# Side-chain changes in a minibinder against a Streptomyces ArsR/SmtB regulator

The target is an ArsR/SmtB family transcription factor from Streptomyces, or possibly one domain of it.

Target sequence: MFKTLGDPVRLQLLMQLAERSGAEAAVHELADVGVSLATVSHHLKRLRCIGLIESRRDGRLIYYRLGVGVRAALMQILHQRSQVNVQ

Starting minibinder: SELERTRRRIFEHLKIYVQAFLNLFNAGEDRAATGVLMLIVEYAESQPGKSPAQERFARQARRNLEELEEGRASLREVARRVARNFRELAAN

In silico complex, binder last:
């Protein structure tokens, strides 16, 4: 199970960022996704490189957020899941 | 069974990824949509225990990404294919 590349960690991180009312999160504020903080940071960097999330530095912390249009698109998925959970 | 649970989990993750891809394309977020297509391919290819239909979907996704990157298909064409490919997967 842990050896499977492409596990859902990146999807889980995207959904957590979409669900946050504050829109931004530092790595330690993201819910446990079953992997090390170093692995989480790797996935966040990948998501940033492909243009799905943005980062900013505030002191010692790096905060991540979804791009404005990306968040809006993902929130539609969350609305669908909360209403019916079926498609 | 464990295999059936694995295949159902793979299907649900692909559904969310495809929804994200299509929503981003429809919103005009072309770079982000292309990024999600890359994630779909990476995810689908890496999963052990795929059904034959899921294996076919993974090959289709790889082909779509390659054609997009090589300029042989537009993002609009790829979006139509991905939607069709996923409907076929869901009907299985």
């Amino acid at each position: 199970m842990f050896k499977t590349l492409g596990d859902p960690v990146r999807l889980q991180l995207l959904m957590q960022l979409a669900e946050r009312s504050g829109a931004e999160a530092a790595v330690h504020e993201l819910a446990d996704v079953g992997v090390s903080l170093a692995t989480v940071s790797h996935h966040l960097k990948r998501l940033r490189c492909i243009g799905l999330i943005e980062s900013r530095r505030d002191g010692r912390l790096i905060y991540y957020r979804l791009g404005v249009g990306v968040r809006a698109a993902l929130m539609q998925i969350l609305h669908q899941r909360s209403q019916v959970n079926v498609q | 069974s464990e295999l059936e649970r694995t295949r159902r989990r793979i299907f649900e993750h692909l559904k969310i990824y495809v929804q994200a891809f299509l929503n981003l394309f429809n919103a005009g977020e072309d770079r982000a949509a292309t990024g999600v297509l890359m994630l779909i391919v990476e995810y689908a290819e890496s999963q052990p225990g795929k059904s034959p239909a899921q294996e076919r979907f993974a090959r289709q996704a790889r082909r779509n990404l390659e054609e997009l990157e090589e300029g042989r298909a537009s993002l609009r064409e790829v979006a139509r294919r991905v939607a069709r490919n996923f409907r076929e997967l869901a009907a299985n």

All structures and binding outcomes described here were predicted by computer, and none was measured in the laboratory.

## The binder's first two helices

The first variant was A20L/P48E. In the binder's helix 1, Ala20 only grazed the target's Leu74 and Ile77, while Pro48, in a loop, brushed target Thr4. The pair was predicted to stabilize the complex greatly, and this variant became the parent sequence. Leu20 nestled against target Ala73, Leu74 and Ile77, whereas Glu48 made no lasting contact. The longer side chain probably filled a hydrophobic space that alanine could hardly reach, although the two changes were not tested separately.

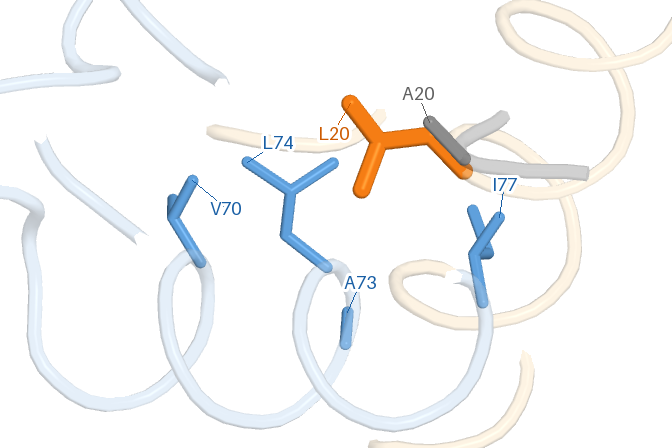
A20L beside target Val70, Ala73, Leu74 and Ile77, with the old side chain gray, the new one orange and the target's residues blue. The close-ups each come from a single predicted structure, whose polar contacts are dashed; the text goes by what most predictions agree on, which may be fewer bonds.

G35P/L39F altered helix 2, where Gly35 lay lightly against target Ile50 and Leu39 rested on target Leu47, Ile50 and Leu52. The result was computed to be highly unfavorable. The binder could no longer be placed reliably on the target. Proline may have distorted the helix, or the phenylalanine ring may have crowded the space that leucine occupied.

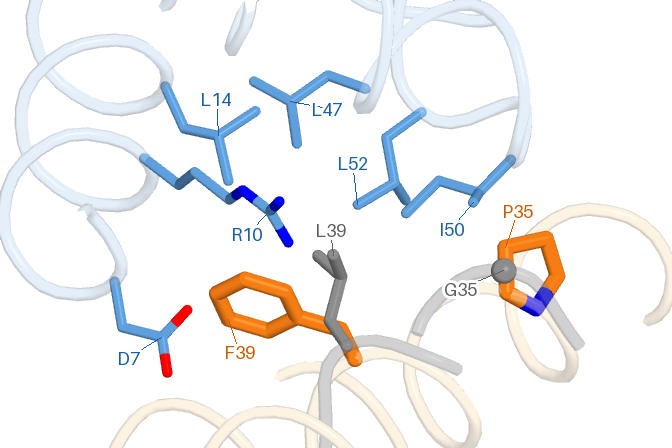
L39F and G35P with target Arg10, Leu47, Ile50 and Leu52.

Y17I/L39A shrank that same leucine and replaced Tyr17, which leaned on target Leu11 from helix 1. These changes were predicted to be severely damaging. No dependable model of the complex emerged, plausibly because both helices gave up hydrophobic surface at once.

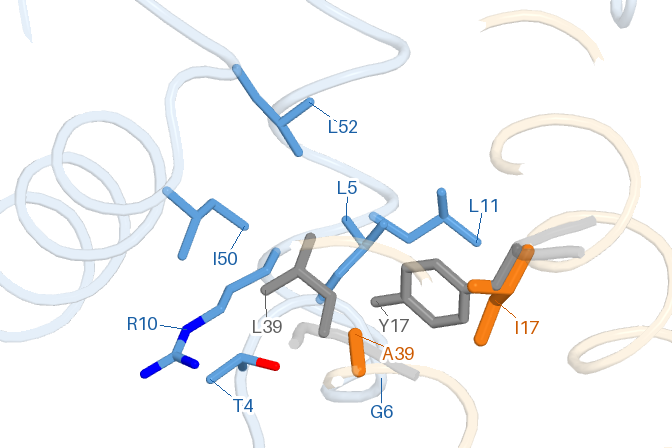
L39A and Y17I with target Arg10, Leu11, Ile50 and Leu52.

In H13N/A32S/T34I, the outgoing His13 lay against target Pro8 and Leu11. Ala32 skimmed target Gly51, Leu52 and Val70, and Thr34 had no regular partner. The set was predicted to be tolerated, without gain, so the parent sequence stayed. Asn13 still met Pro8 and formed a hydrogen bond to the backbone of target Gly6, perhaps offsetting its lost contact with Leu11. Ser32 behaved like alanine, and Ile34 stayed clear of the target.

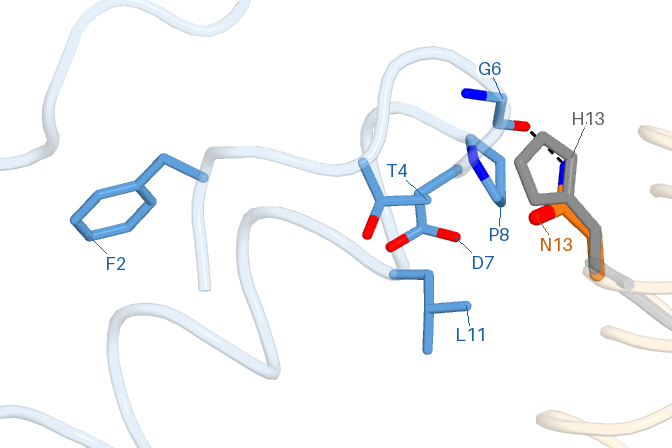
H13N with target Gly6, Asp7, Pro8 and Leu11.

L20A/L39I took away the leucine facing target Ala73, Leu74 and Ile77 and swapped the one facing target Leu47, Ile50 and Leu52 for its isomer. This was predicted to destabilize the complex greatly. Both new residues made only glancing contacts. Undoing A20L could explain much of the loss, but isoleucine, which branches next to the backbone, also seemed a poorer fit at position 39.

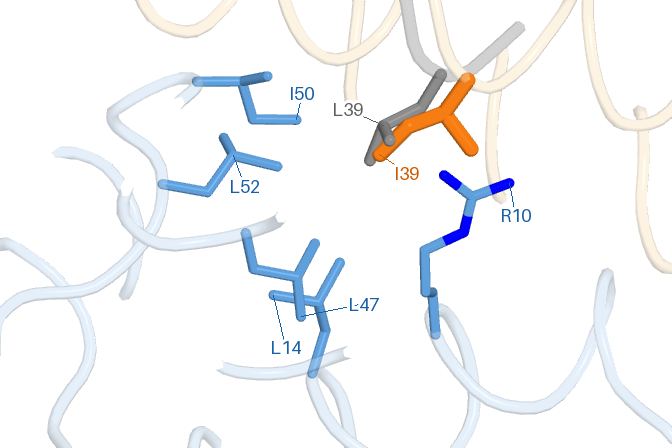
L39I with target Arg10, Leu47, Ile50 and Leu52.

## Around the target's Arg10 and Arg46

Q19W/G35I/E42N replaced Gln19, which lay along target Ile77, Gly35, next to target Ile50, and Glu42, which formed salt bridges from helix 2 to target Arg10 and Arg46. The combination was computed to be very unfavorable. It yielded no trustworthy binding arrangement. Isoleucine may have been too bulky for the glycine's place, though the added tryptophan or the lost charge could also have contributed.

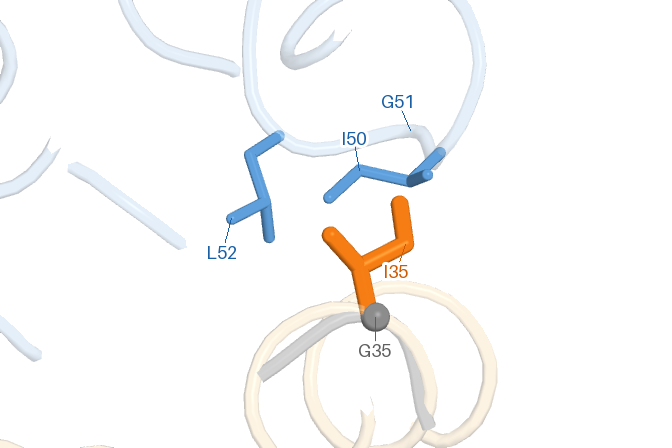
G35I laid onto the parent's pose, with target Ile50, Gly51 and Leu52.

L20M/E42W exchanged the leucine on target Ala73, Leu74 and Ile77 along with the glutamate that paired with the target's arginines. The variant was predicted to be damaging. Met20 kept Leu74 and Ile77 but let go of Ala73, while Trp42 lay against target Arg46 and Ile50 without any charge pairing. Either the looser fit of methionine or the new ring could have been responsible.

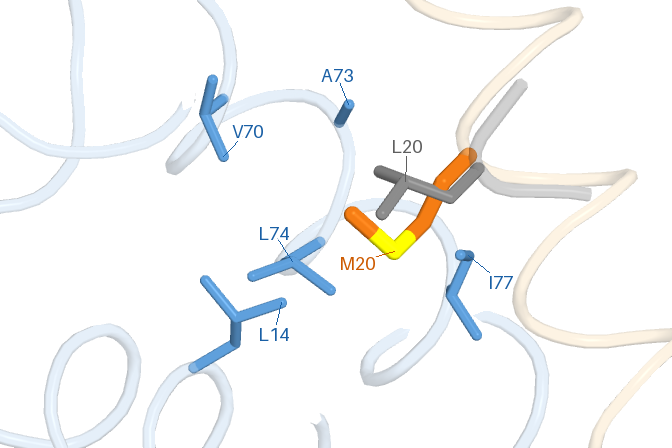
L20M with target Ala73, Leu74 and Ile77.

R9N/Y17K/E42K changed Arg9, which had no consistent contact, Tyr17 on target Leu11, and the salt-bridging Glu42. A large destabilization was predicted. The model found no convincing placement for the binder. Lys42 would presumably be repelled by the target's arginines, and Lys17 would bring a charge to a hydrophobic contact.

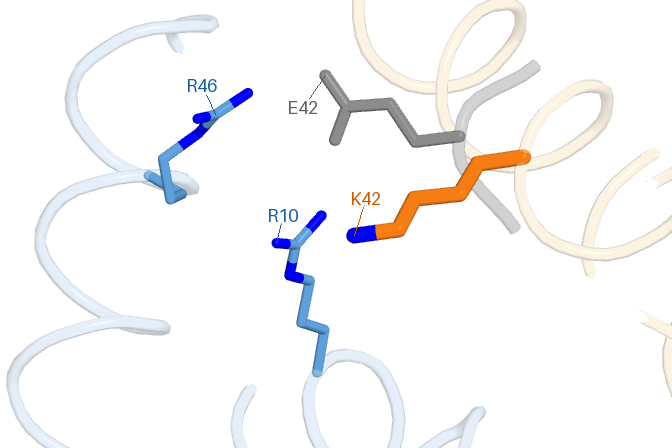
E42K with target Arg10 and Arg46.

R9V/K15V/E42P again removed Glu42 and its salt bridges, together with Arg9 and Lys15, neither of which engaged the target. The changes were predicted to be tolerated, about level with the parent sequence, and were not kept. Val15 brushed target Arg81, while Val9 and Pro42 had no stable partners. The salt bridges therefore appeared dispensable in at least this setting, and the contacts did not explain why a helical proline cost so little.

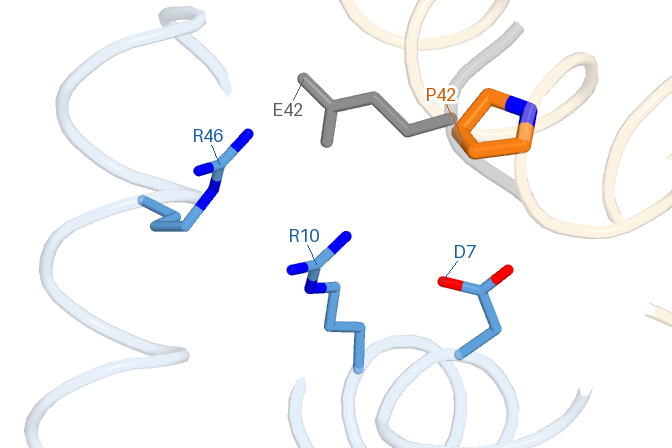
E42P with target Asp7, Arg10 and Arg46.

## Near the target's Val70 and Ile77

A32P/G49Y/E88R replaced Ala32, in slight contact with target Gly51, Leu52 and Val70, plus loop residue Gly49 and Glu88 in helix 4, neither with a regular target partner. This variant was predicted to be advantageous and became the new parent sequence. Pro32 settled against Val70, while Tyr49 and Arg88 remained uninvolved. Proline is often well accommodated near the start of a helix and may have steadied this contact, but indirect help from the other changes could not be excluded.

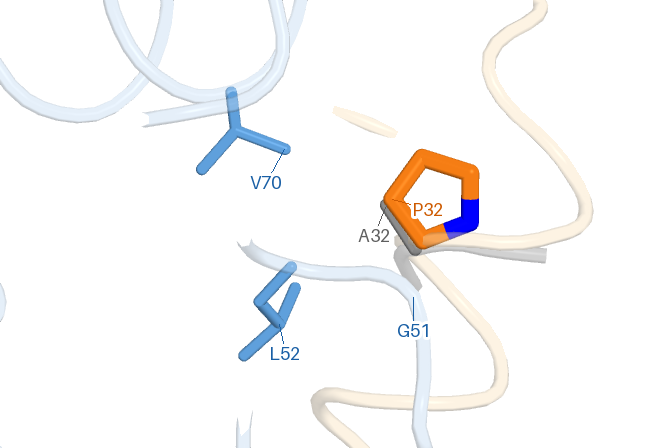
A32P with target Gly51, Leu52 and Val70.

K15H/Q19I/L20Y reworked helix 1 at the unengaged Lys15, at Gln19 on target Ile77, and at Leu20 on target Ala73, Leu74 and Ile77. The prediction was strongly unfavorable. His15 grazed target Val84, Ile19 stayed on Ile77, and Tyr20 reached target Leu11 and Leu14 but left Ala73. Despite some gains elsewhere, the binder's Ile16, Asn23 and Leu39 lost their contacts with target Arg81, Ala73 and Leu47, respectively. The new side chains may have nudged the helices out of their seat.

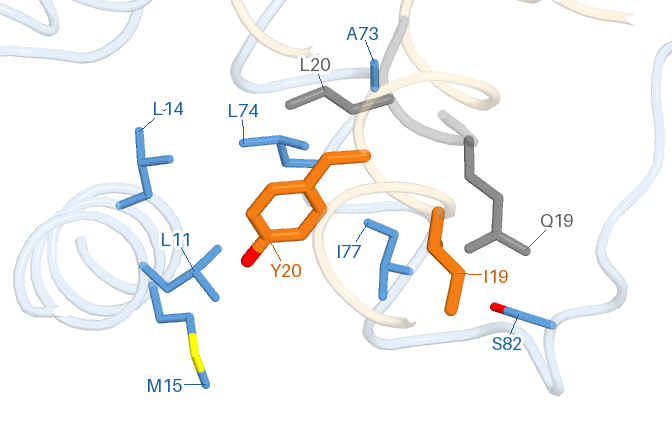
L20Y and Q19I with target Leu11, Leu14, Ala73, Leu74 and Ile77.

K15T/Q19L/E42L also changed the free Lys15 and the glutamine on target Ile77, this time with the salt-bridging Glu42. It was predicted to be very damaging. Leu19 retained Ile77, but Thr15 only skimmed target Arg81, and Leu42 scarcely met target Arg10 and Arg46. Binder His13 slipped from target Asp7 toward Leu11, and binder Asn23 lost target Ala73. Since Pro42 had been tolerated, missing salt bridges were probably not the whole explanation.

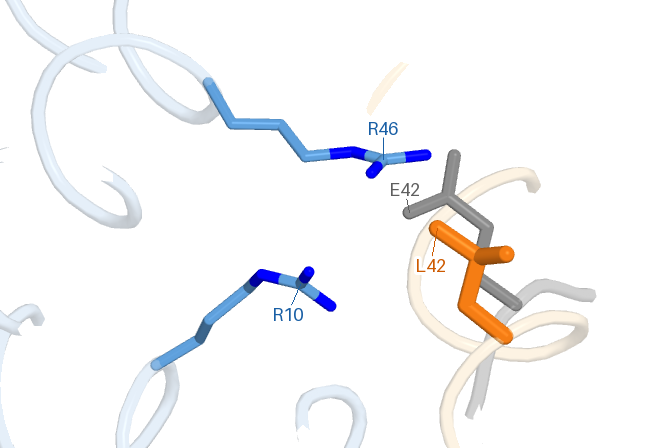
E42L with target Arg10 and Arg46.

## Around the target's Ile50 and Leu52

H13N/L39D replaced His13, which in this parent hydrogen-bonded to target Asp7 and lay against Pro8, and Leu39, seated on target Leu47, Ile50 and Leu52. The pair was computed to be unfavorable. Asn13 made only faint contacts. Asp39 formed salt bridges with target Arg10 and Arg46 but abandoned the hydrophobic patch, and binder Met38 lost target Ile50. H13N had been tolerated in an earlier variant, which suggested that charge pairing was a poor substitute for the leucine.

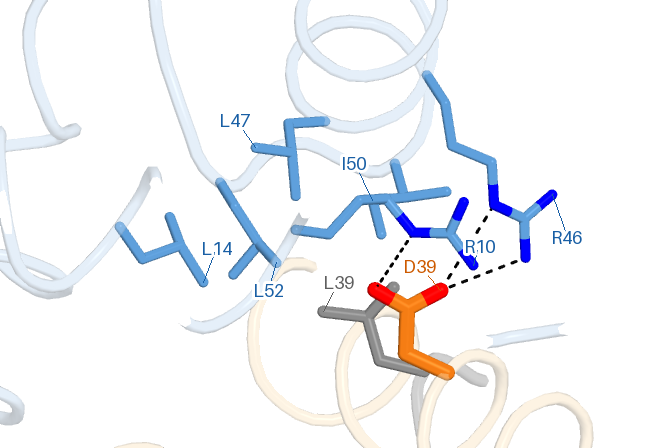
L39D with target Arg10, Arg46, Leu47, Ile50 and Leu52.

G35A/Q60E/N85Q added a methyl group to Gly35, beside target Ile50, and changed residues in helices 3 and 4 that did not engage the target. The predicted effect was neutral, leaving the parent sequence in place. Ala35 fitted against target Ile50 and Leu52, and Glu60 and Gln85 found no partners. Binder His13 lost its hold on target Asp7, possibly cancelling a small gain.

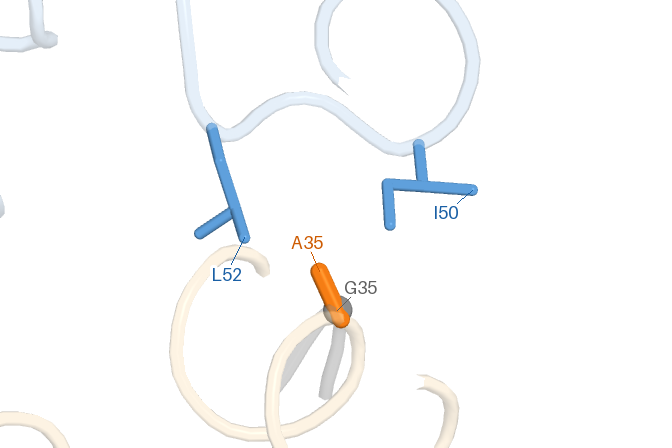
G35A with target Ile50 and Leu52.

L20W/G35S enlarged both Leu20, on target Ala73, Leu74 and Ile77, and Gly35, near target Ile50. It was predicted to be tolerated but no better, and was not carried forward. Trp20 spread across target Leu14, Leu52, Val70, Ala73 and Leu74 and hydrogen-bonded to the Val70 backbone. Ser35 met target Ile50 and Leu52 and hydrogen-bonded to the Ile50 backbone. The binder shifted, however, and its Glu29 and Tyr43 left target Gly69 and Pro8, so the new contacts apparently just compensated for old ones.

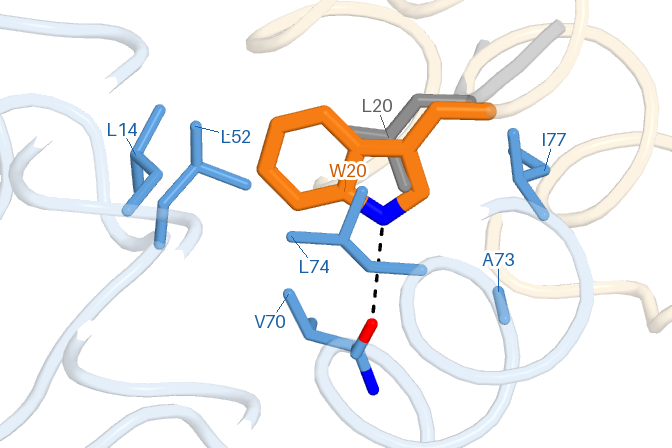
L20W with target Leu14, Leu52, Val70, Ala73, Leu74 and Ile77.

## The loop beside the target's Gly69 and its surroundings

E29R/G35L/E42A reversed the charge of loop residue Glu29, which rested on target Gly69, enlarged Gly35 by target Ile50, and removed the Glu42 salt bridges. The model predicted a heavily destabilized complex. No reliable pose was obtained. With alanine and serine accepted at position 35, leucine may have exceeded the room available, though it was not tested alone.

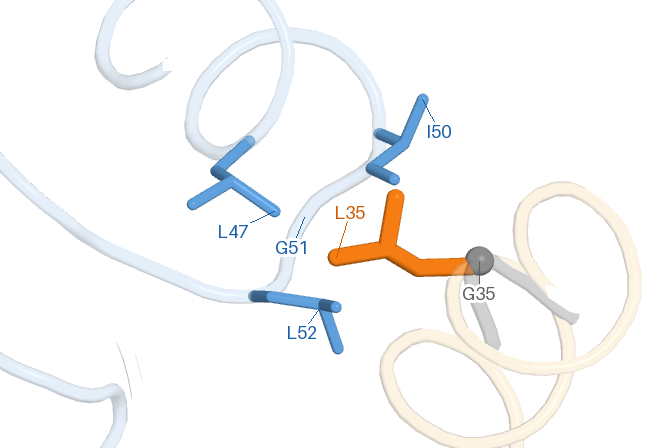
G35L laid onto the parent's pose, with target Leu47, Ile50, Gly51 and Leu52.

K15R/E29S/Y43K changed the unpartnered Lys15, Glu29 on target Gly69, and Tyr43, which lay on target Pro8 from helix 2. These changes were predicted to be damaging. Arg15 came close to the like-charged target Arg81, Ser29 only grazed target Val68 and Gly69, and Lys43 made no lasting contact. Binder His13, Ile16 and Tyr17 also lost interactions. Charge repulsion and the missing aromatic ring may both have loosened the fit.

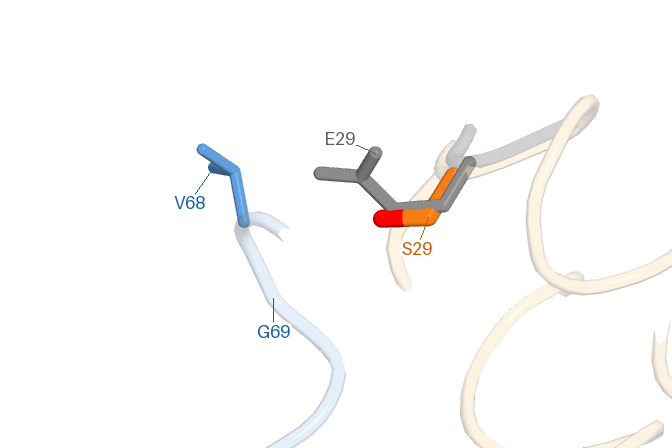
E29S with target Val68 and Gly69.

L24M/M38H/E42M replaced Leu24, on target Val70 and Ala73, Met38, on target Ile50, and Glu42, paired with the target's arginines. The outcome was computed to be highly unfavorable. Met24 kept its partners and added target Leu52, His38 stayed on Ile50, and Met42 lay against target Arg10. The salt bridges and the hydrogen bond from binder His13 to target Asp7 disappeared, but the contacts did not readily account for so large a loss.

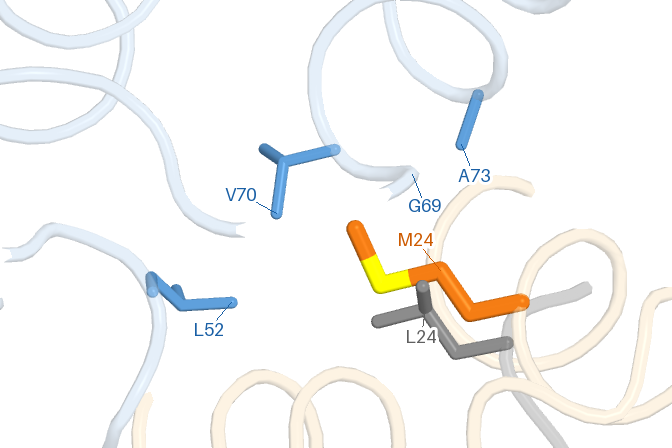
L24M with target Leu52, Gly69, Val70 and Ala73.

## The interface as a whole

The best design carried A20L/A32P/P48E/G49Y/E88R. It was predicted to bind far better than the starting minibinder, with a confidently modelled interface.

Final sequence: SELERTRRRIFEHLKIYVQLFLNLFNAGEDRPATGVLMLIVEYAESQEYKSPAQERFARQARRNLEELEEGRASLREVARRVARNFRRLAAN

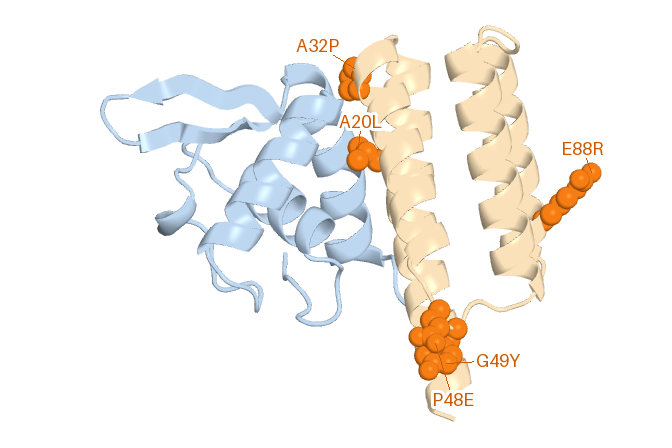
The final complex, with the target pale blue, the binder pale orange and the side chains that differ from the start shown as orange spheres.

The predictions favored hydrophobic side chains of well-matched shape on the binder's first two helices, although every variant combined several changes, so single-position preferences remain inferences. Leucine suited position 20, against target Ala73, Leu74 and Ile77. Tryptophan was accommodated there alongside Ser35, but without gain. Leucine also suited position 39, against target Leu47, Ile50 and Leu52, and every variant replacing it fared worse. Proline at 32, on target Val70, belonged to the other favorable set of changes.

Around this core, the favored design kept Ile16 and Tyr17 on target Leu11, Gln19 on target Ile77, Leu24 on target Val70 and Ala73, Val36 on target Leu52, and Tyr43 on target Pro8. Glutamates at 12 and 42 complemented the target's Arg81 and its Arg10 and Arg46, respectively. Glutamate remained the safest choice at 42, even though one variant did without it.

The predictions argued for keeping position 35 as small as glycine, alanine or serine. They discouraged nonpolar replacements for Gln19, charged residues at 17 or 39, and added positive charge facing the target's arginines. Extra contacts alone were not enough, particularly when they came at the expense of existing ones.